Student: The target surface here is awkward. Exposed tryptophan and phenylalanine rings want greasy cover, but lysines, an arginine and glutamates surround them and want partners of opposite charge. How does one small protein serve both? The target is a DUF669 domain-containing protein from Bacillaceae, and the binder is an 89-residue minibinder.
Target sequence: MNLKEAAAEILDQGFDPKKDAVGGDFEELPDGLYDMILTDVKWQGPNEKGTEWLSFEFEVLNEGYENRKYFGNIFFSNEKMMQLNLKRAMKSAAVLDVELDIDDFDDEEVLVEKIKEGVGNQCMVELKTNKKGTFQNWEAKEDEGFEVDDDGMPF
Starting binder: SLSFSPYGIQASASIDDDAIQLEMVNNKIDWVFGEATEEDGQWHLHITDSDGNELSAILENVEDREEVVDKAEDIMLAFMKKLLREERR

Here is the predicted structure of the unmutated complex.
Amino acid sequence: MNLKEAAAEILDQGFDPKKDAVGGDFEELPDGLYDMILTDVKWQGPNEKGTEWLSFEFEVLNEGYENRKYFGNIFFSNEKMMQLNLKRAMKSAAVLDVELDIDDFDDEEVLVEKIKEGVGNQCMVELKTNKKGTFQNWEAKEDEGFEVDDDGMPF
Amino acid sequence: SLSFSPYGIQASASIDDDAIQLEMVNNKIDWVFGEATEEDGQWHLHITDSDGNELSAILENVEDREEVVDKAEDIMLAFMKKLLREERR
């Protein structure tokens, strides 16, 4: 299929380049609290700029979003933010029943193999967008089954 | 993986008594870091990136730390967009 034929097919499907998302039939996940299961963990990079990141691959379990993949990334290249990003990694792993030691961060391969012990475990992931709607961030949370704010919360 | 925000950027902020620190990252560039400090009743933002580029700005008309973060993010996002355009997206 050449480029012209491929472009015509997209437009025949009703794609509106001013309004439609590029990434397929599903819009981005809206803000909220999701049930997710960890399916994989990878160390990514370095890319051409030297960026490296830890990637938690989740599968969404909520009705309406079943089998949707979500990638929770944590970046370690910026030494000035190292404490924050280490805390995020340790909390995310702990929520998935993996207790990280600071020594697990000395070697990317050791870190990934340790976090993979949590594959198959479930957690909640909260998605929050900043005030301007520019950035959606993620946070793994414990799935303890007690949330005072579930049915009565305004969205 | 690719973020689906309009620019594929992930952002974080750490706000405490001693520092307001911000980070923006993209899988095609390394990082952009911002540090906001208060001097003589004015908030100053200092932005650096992984290539050593810098930008300093005064954050005007800020009344609290939430506004500092909000305006810092605007400036950092503009800085980050310039970097992304230079990476030939």

Tutor: By trying substitutions, each on the best design so far. Every structure here is modelled and every verdict on binding is a prediction computed from that model, not a measurement.

Student: Take Ser14Val first, in the binder's first strand. What does Ser14 touch?

Tutor: The model gives the starting design no trustworthy pose, so its contacts can't be read. The Val14 candidate is predicted to bind better and becomes the best design so far. Val14 lies against the target's Leu84, and a greasy side chain probably suits that leucine better than a small polar one.

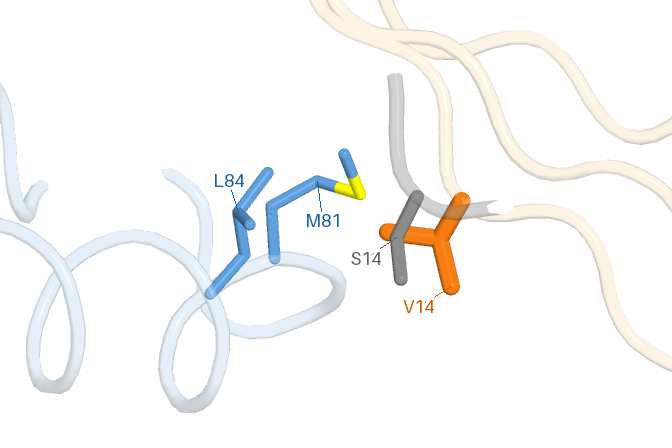
Close-up of Ser14Val, with the old side chain in gray, the new one in orange, and target residues Met81 and Leu84 in blue. Only one of the repeated predictions is pictured each time, with dashes for its possible hydrogen bonds; the text follows the consensus of the predictions, so the two can differ.

Student: Next is Ile9Ser, also in strand 1. Ile9 sits against the target's Phe135.

Tutor: Predicted affinity is lower, so Ile9 stays. Ser9 still meets Phe135, but the pose shifts, bringing Gln10 onto Phe75 and Asp70 into a salt bridge with Lys132. Those gains don't compensate, perhaps because serine offers the phenylalanine ring little greasy surface.

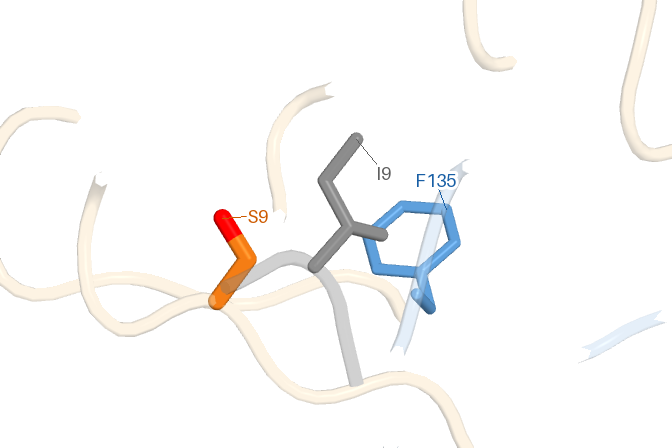
Close-up of Ile9Ser beside target residue Phe135.

Student: Then Tyr7Arg, in the loop before that strand. Tyr7 has no lasting contact with the target at this stage.

Tutor: The candidate is predicted to bind much worse and is dropped. The model finds no reliable placement for it, and the contacts don't explain why.

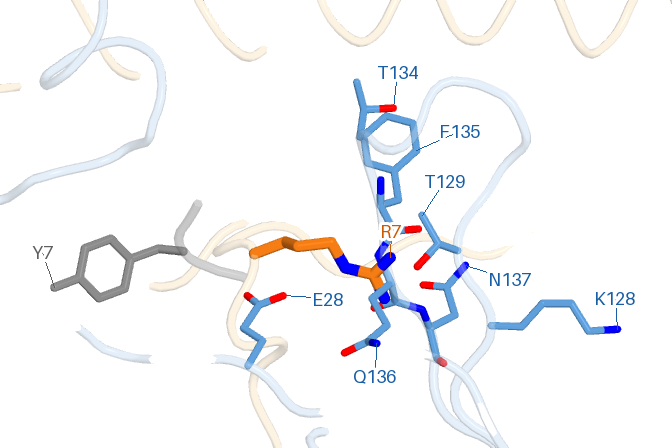
Close-up of Tyr7Arg laid onto the earlier design's pose, near target residues Glu28, Lys128, Thr129, Thr134, Phe135, Gln136 and Asn137.

Student: Now three together: Leu2Met/Asp30Glu/Phe33His. Leu2, in a loop, rests on the target's Asp25. In strand 3, Asp30 touches Thr51 and hydrogen-bonds to Ser77, while Phe33 covers Lys80 and Met81.

Tutor: This candidate is predicted to bind far better, and all three substitutions are carried forward. His33 hydrogen-bonds to Ser77 and lies against Ser77 and Asn78; Met2 and Glu30 hold no lasting contact. The pose also shifts: Tyr7 reaches Gln136, Ile9 pairs with it backbone to backbone, and Gln10 meets Phe75, while Glu23 loses Asn78. Histidine can satisfy polar neighbors that phenylalanine cannot, but the three arrive together, so none earns the credit alone.

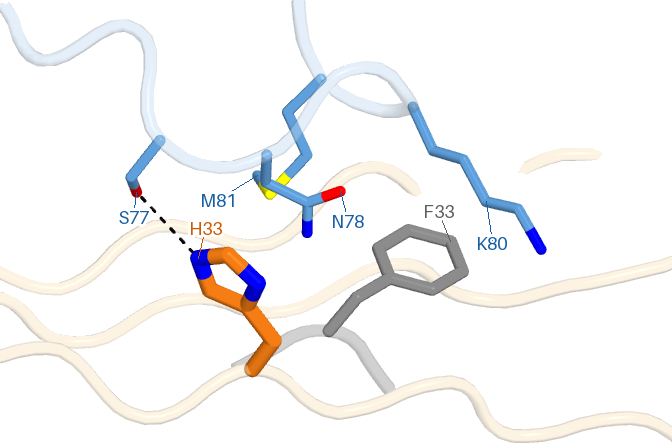
Close-up of Phe33His with target residues Ser77, Asn78, Lys80 and Met81.

Student: Does Glu30Asp, which restores the original residue, change anything? Glu30 has no steady partner.

Tutor: Yes, it is predicted to bind worse, so Glu30 stays. Asp30 gains a hydrogen bond to Thr51, yet the shifted pose loses both Tyr7's and Ile9's contacts with Gln136. The shorter acid may favor a less productive placement.

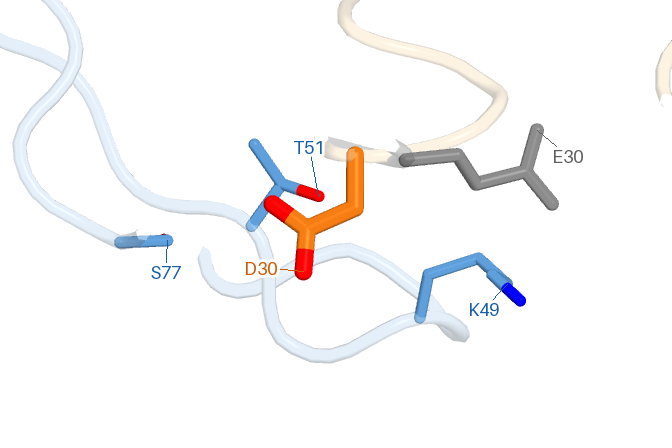
Close-up of Glu30Asp, with the old binder laid onto the new pose, near target residues Lys49, Thr51 and Ser77.

Student: What about Ile29Gly, in strand 3? Ile29 covers Thr51, Trp53 and Phe75 of the target.

Tutor: Predicted affinity is much lower, and Ile29 is kept. Backbone hydrogen bonds appear from Gly29 to Thr51 and from Lys28 to Asn47, but Ile9 loses its backbone pairing with Gln136. Glycine has no side chain to cover the rings, which probably costs this design something.

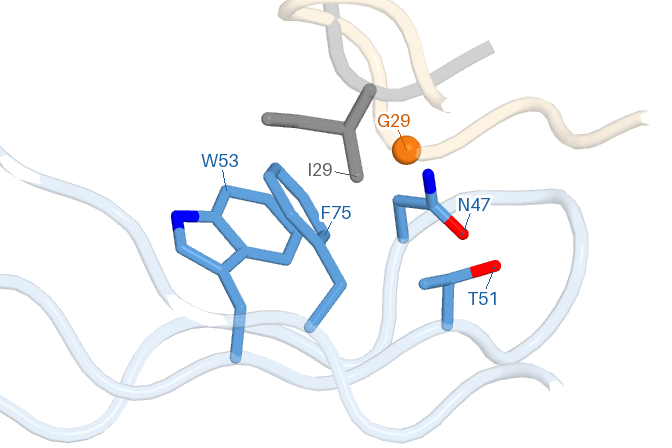
Close-up of Ile29Gly with target residues Asn47, Thr51, Trp53 and Phe75.

Student: Next, Ser12Leu/Leu22Ile. Ser12, in strand 1, hydrogen-bonds to the target's Arg88; Leu22, in strand 2, only grazes Asn78 and Met81.

Tutor: The pair is predicted to bind worse and is not kept. Leu12 makes slight contact with Leu84, and Ile22 touches nothing steadily. The pose moves, and Tyr7 and Ile9 lose Gln136. Leucine's side chain cannot hydrogen-bond to Arg88, a plausible cost, though the two changes aren't separated.

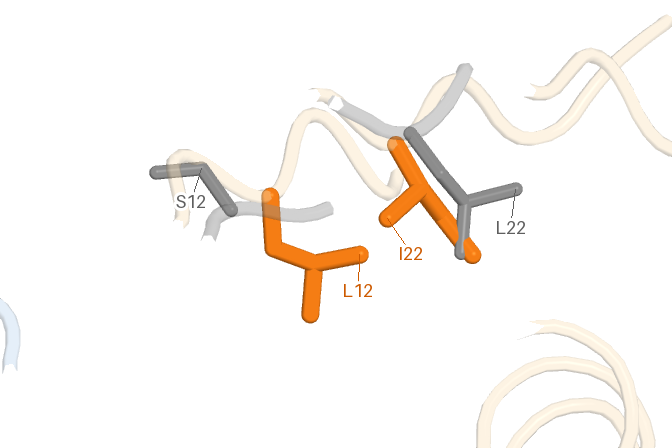
Close-up of Ser12Leu/Leu22Ile, with the old binder laid onto the new pose and no target residue near enough to be drawn.

Student: And Pro6Arg/Tyr7Met, in the loop? Pro6 nestles among Thr129, Gly133, Thr134 and Phe135 and pairs with Gln136 through its backbone. Tyr7 now lies against Glu28, Pro30 and Gln136.

Tutor: Predicted affinity drops sharply, so both originals remain. Arg6 wins a salt bridge with Glu28 and a hydrogen bond to Thr129, while Met7 has only a weak touch on Glu28. The new charge pairing apparently doesn't repay the lost loop contacts, but which substitution hurts more is unknown.

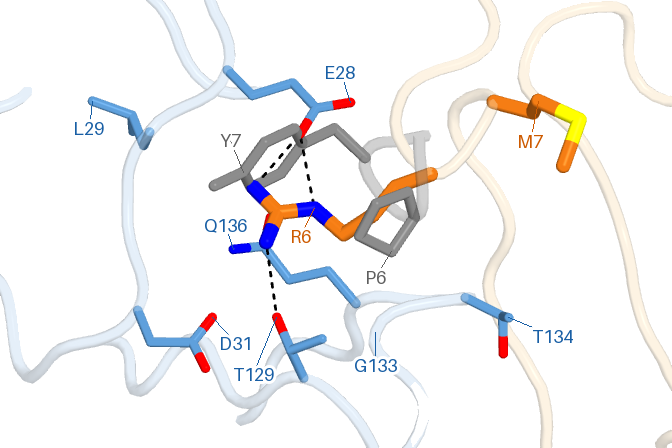
Close-up of Pro6Arg/Tyr7Met with target residues Glu28, Leu29, Asp31, Thr129, Gly133, Thr134 and Gln136.

Student: His33Tyr comes next. His33 hydrogen-bonds to Ser77 and lies against Ser77 and Asn78.

Tutor: It is predicted to bind far worse, and His33 stays. No dependable pose emerges, so there are no new contacts to read. Tyrosine's greater bulk may be the trouble.

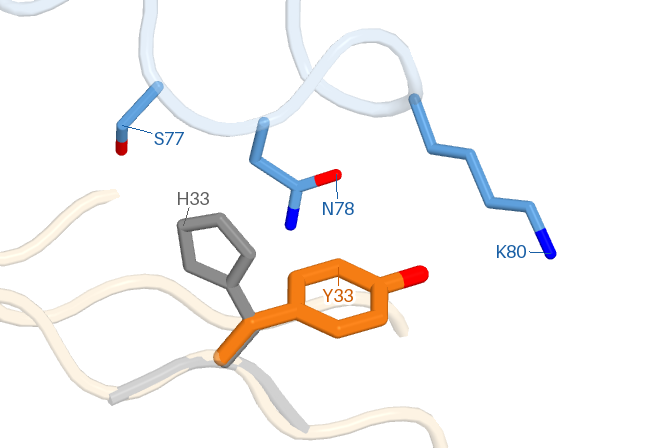
Close-up of His33Tyr laid onto the earlier design's pose, near target residues Ser77, Asn78 and Lys80.

Student: Consider Ile9Val/Trp31Asp. Ile9 meets Phe135 and pairs with Gln136's backbone; Trp31, in strand 3, hydrogen-bonds to Thr51 and rests on Ser77.

Tutor: This candidate is also predicted to bind much worse, and neither change is kept. Its pose can't be trusted. Swapping a large aromatic for a small charged residue looks the harsher change, but nothing here isolates it.

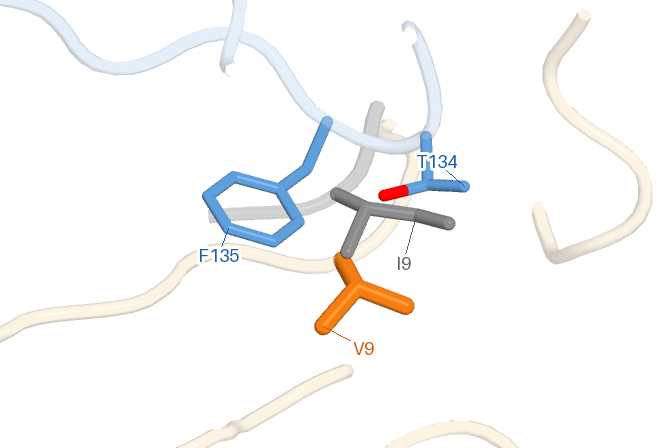
Close-up of Ile9Val beside target residues Thr134 and Phe135.

Student: Now Phe4Ile/Ala11Ser/Glu23Arg. Phe4, in the loop, has a faint contact with Thr134. Ala11, in strand 1, sits on Phe135 and makes a backbone hydrogen bond to Asn137. Glu23, in strand 2, hydrogen-bonds to Ser77 and Asn85 and lies along Met81.

Tutor: Predicted affinity is far lower, and the trio is rejected without a usable pose. Arginine reverses glutamate's charge on a surface that already carries Lys80 and Arg88, a possible cause, but the other two changes could contribute.

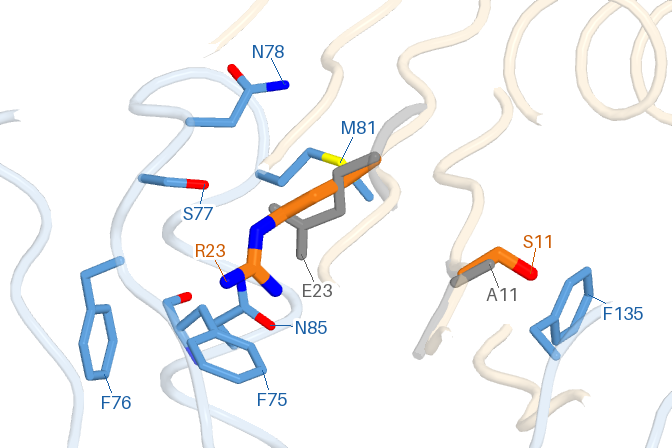
Close-up of Glu23Arg and Ala11Ser laid onto the earlier design's pose, near target residues Phe75, Phe76, Ser77, Asn78, Met81, Asn85 and Phe135.

Student: Here is Val25Ile/Ile29Gly. Val25, in strand 2, touches Phe75; Ile29 still covers Thr51, Trp53 and Phe75.

Tutor: Together they are predicted to bind better, and both are carried forward. Ile25 keeps Phe75 covered, while Gly29 and Lys28 make backbone hydrogen bonds to Thr51 and Asn47. Gln10 leaves Phe75. Glycine alone fared badly earlier, so the larger Ile25 may compensate, but Val25Ile has no test of its own.

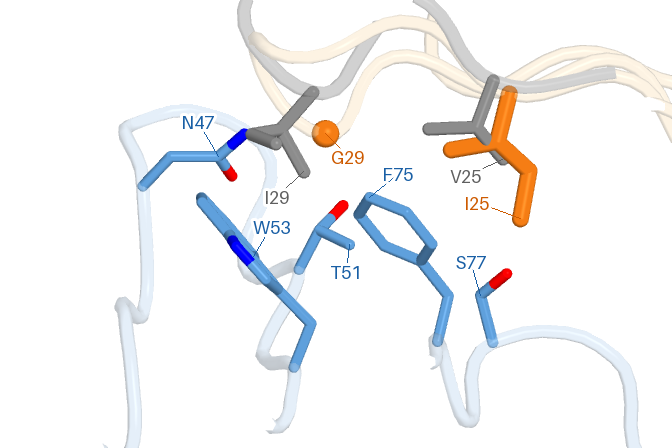
Close-up of Ile29Gly and Val25Ile with target residues Asn47, Thr51, Trp53, Phe75 and Ser77.

Student: Does Ser12Leu fare differently alongside Leu83Val? Ser12 bonds to Arg88, and Leu83, in the helix, has no steady contact.

Tutor: It is predicted to bind much worse, so both residues revert. Leu12 lies against Arg88 without the hydrogen bond, and Val83 remains contact-free. The pose shifts, and Pro6 loses Thr129, Gly133 and Thr134. A greasy residue is probably a poor match for arginine's charge.

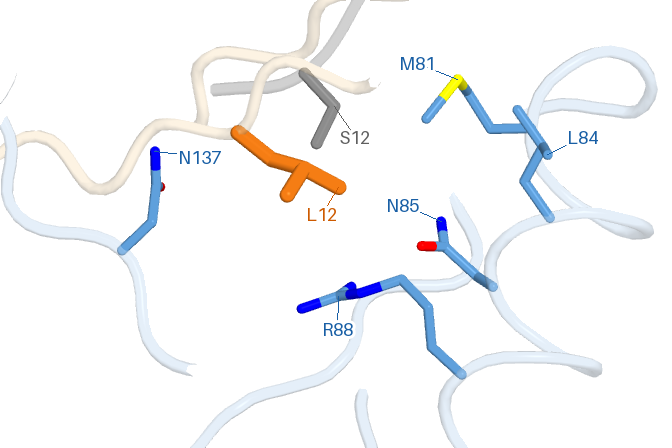
Close-up of Ser12Leu with target residues Met81, Leu84, Asn85, Arg88 and Asn137.

Student: Then Pro6Leu/Ala11Met/Ser50Val. Pro6 and Ala11 keep the contacts described before; Ser50, in a loop, just reaches Lys49.

Tutor: Predicted affinity falls steeply, and none is kept. Leu6 touches Gln13, Thr134 and Phe135, its backbone pairing moves to Thr134, and Tyr7 leaves Gln136. Met11 retains Ala11's contacts, and Val50 lies on Lys49. The rearranged loop may be the cost, though the blame can't be divided.

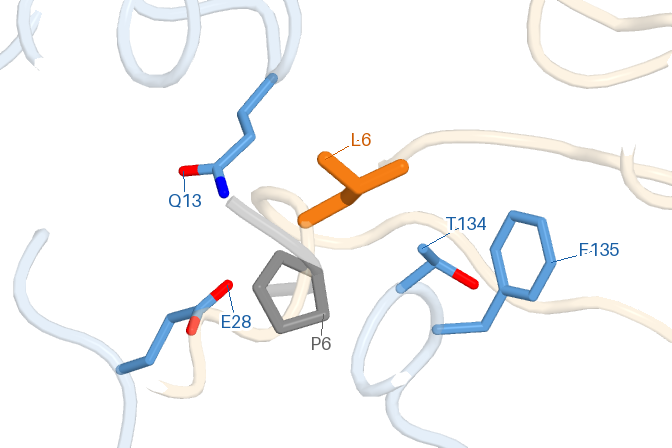
Close-up of Pro6Leu, with the old binder laid onto the new pose, near target residues Gln13, Glu28, Thr134 and Phe135.

Student: What of Ile9Tyr/Glu23Ser/Asp51Trp? Ile9 holds Phe135 and Gln136, Glu23 holds Met81 and Asn85, and Asp51, in a loop, forms a salt bridge with Lys49.

Tutor: The candidate is predicted to bind far worse and is set aside, with no credible pose. Tryptophan can't supply the negative charge that pairs with Lys49, one likely loss among three changes.

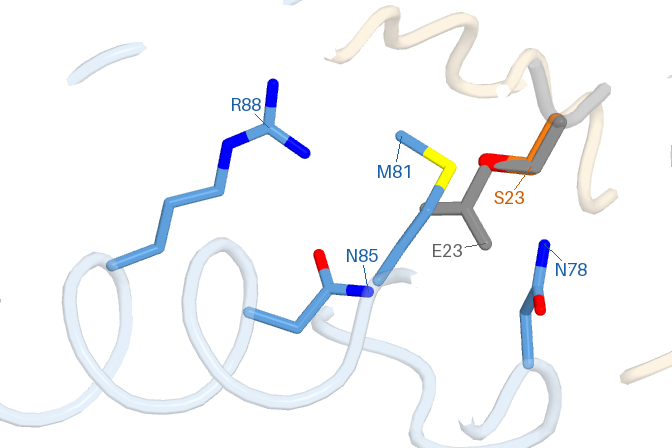
Close-up of Glu23Ser laid onto the earlier design's pose, near target residues Asn78, Met81, Asn85 and Arg88.

Student: And Ile9Ser/Glu23Met, which alters the same Phe135 and Asn85 contacts?

Tutor: Again predicted affinity is much lower, and the best design so far is unchanged. The pose is unreliable. Serine gives up greasy surface and methionine gives up charge, so either could matter.

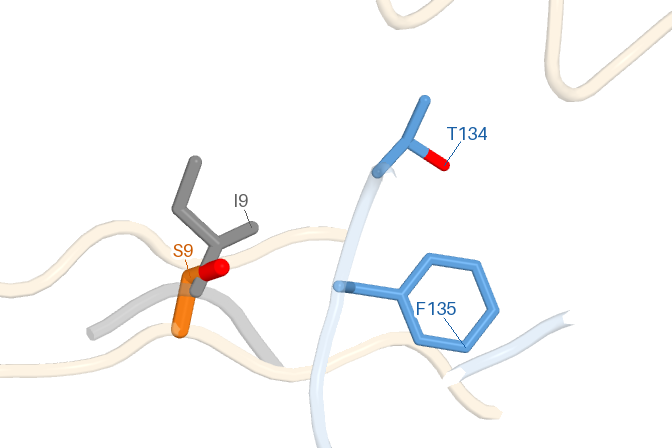
Close-up of Ile9Ser laid onto the earlier design's pose, near target residues Thr134 and Phe135.

Student: Ile9Ser also appears with Ala13Val. Ala13, in strand 1, has a marginal contact with Met81.

Tutor: That pair is predicted to bind far worse and is discarded. Ser9 has only light contact with Asn73, Phe75, Phe135 and Gln136, Val13 touches nothing steadily, and Pro6 loses Thr129, Gly133 and Thr134. Weaker greasy cover at position 9 fits the result, but Ala13Val may share the blame.

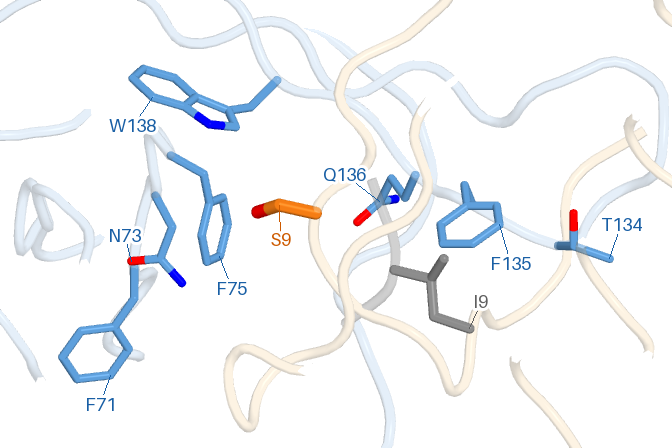
Close-up of Ile9Ser with target residues Phe71, Asn73, Phe75, Thr134, Phe135, Gln136 and Trp138.

Student: Consider Gln21Ala/Glu30His/Ser50Leu. Gln21, in strand 2, lies over Lys80 and Met81; Glu30 skims Asn47 and Lys49, and Ser50 skims Lys49.

Tutor: Predicted affinity is much lower, and all three are refused, with no solid pose. Alanine is too short to cover what glutamine covers, which may contribute, but the changes aren't separated.

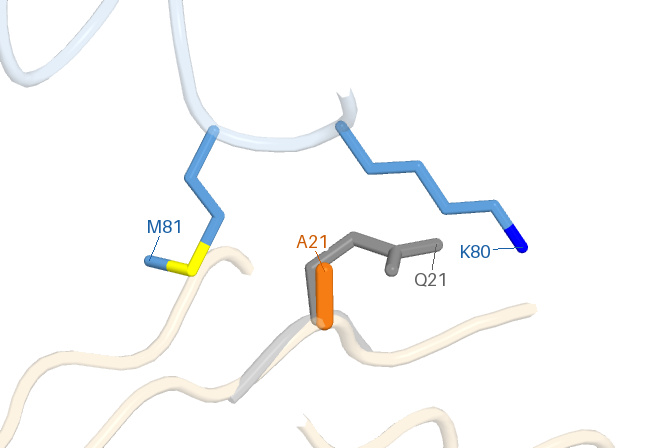
Close-up of Gln21Ala laid onto the earlier design's pose, near target residues Lys80 and Met81.

Student: So which design stands at the end?

Tutor: The one carrying Val14, Met2, Glu30, His33, Ile25 and Gly29. It is predicted to bind far better than the start, with a confident modelled interface.
Final binder: SMSFSPYGIQASAVIDDDAIQLEMINNKGEWVHGEATEEDGQWHLHITDSDGNELSAILENVEDREEVVDKAEDIMLAFMKKLLREERR

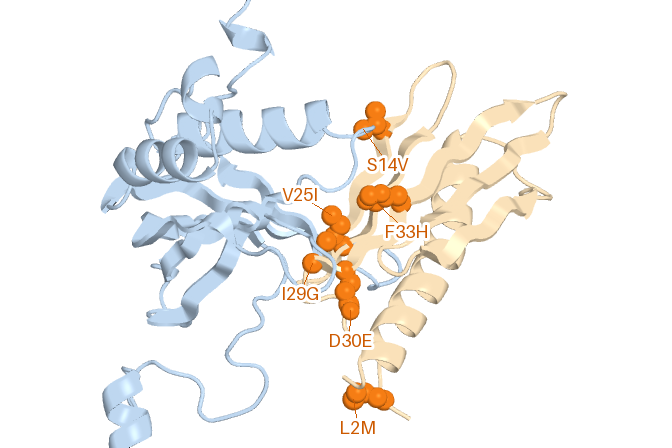
The whole final complex, with the target in pale blue, the binder in pale orange, and the side chains that differ from the start as orange spheres.

Student: What does this target want from a binder?

Tutor: The predictions favor greasy cover at the rings: Ile9 on Phe135, Ile25 on Phe75, and Val14 on Leu84. Every replacement tried at position 9 lowers predicted affinity, though only serine is tested alone. They also favor keeping Pro6 and Tyr7 in the loop near Gln136; Tyr7Arg fails by itself, while the Pro6 changes always come in company.

Polar spots want polar partners. His33 suits Ser77 and Asn78, and tyrosine there fails alone. Ser12 suits Arg88, and leucine fails in both pairings. Glu23 suits Asn85, though its replacements are never isolated. Glu30 is favored over aspartate despite having little contact. Acids facing lysines also look useful: Asp51 with Lys49, Glu35 with Lys80, and Asp70 and Asp74 with Lys132, although only Asp51 is ever changed, and then in company.

Avoid trading these polar residues for greasy ones, and treat Gly29 as favorable only alongside Ile25. One weak point remains: the binder's Glu87 sits near the target's Glu48, like charge facing like, and no candidate tests a change there.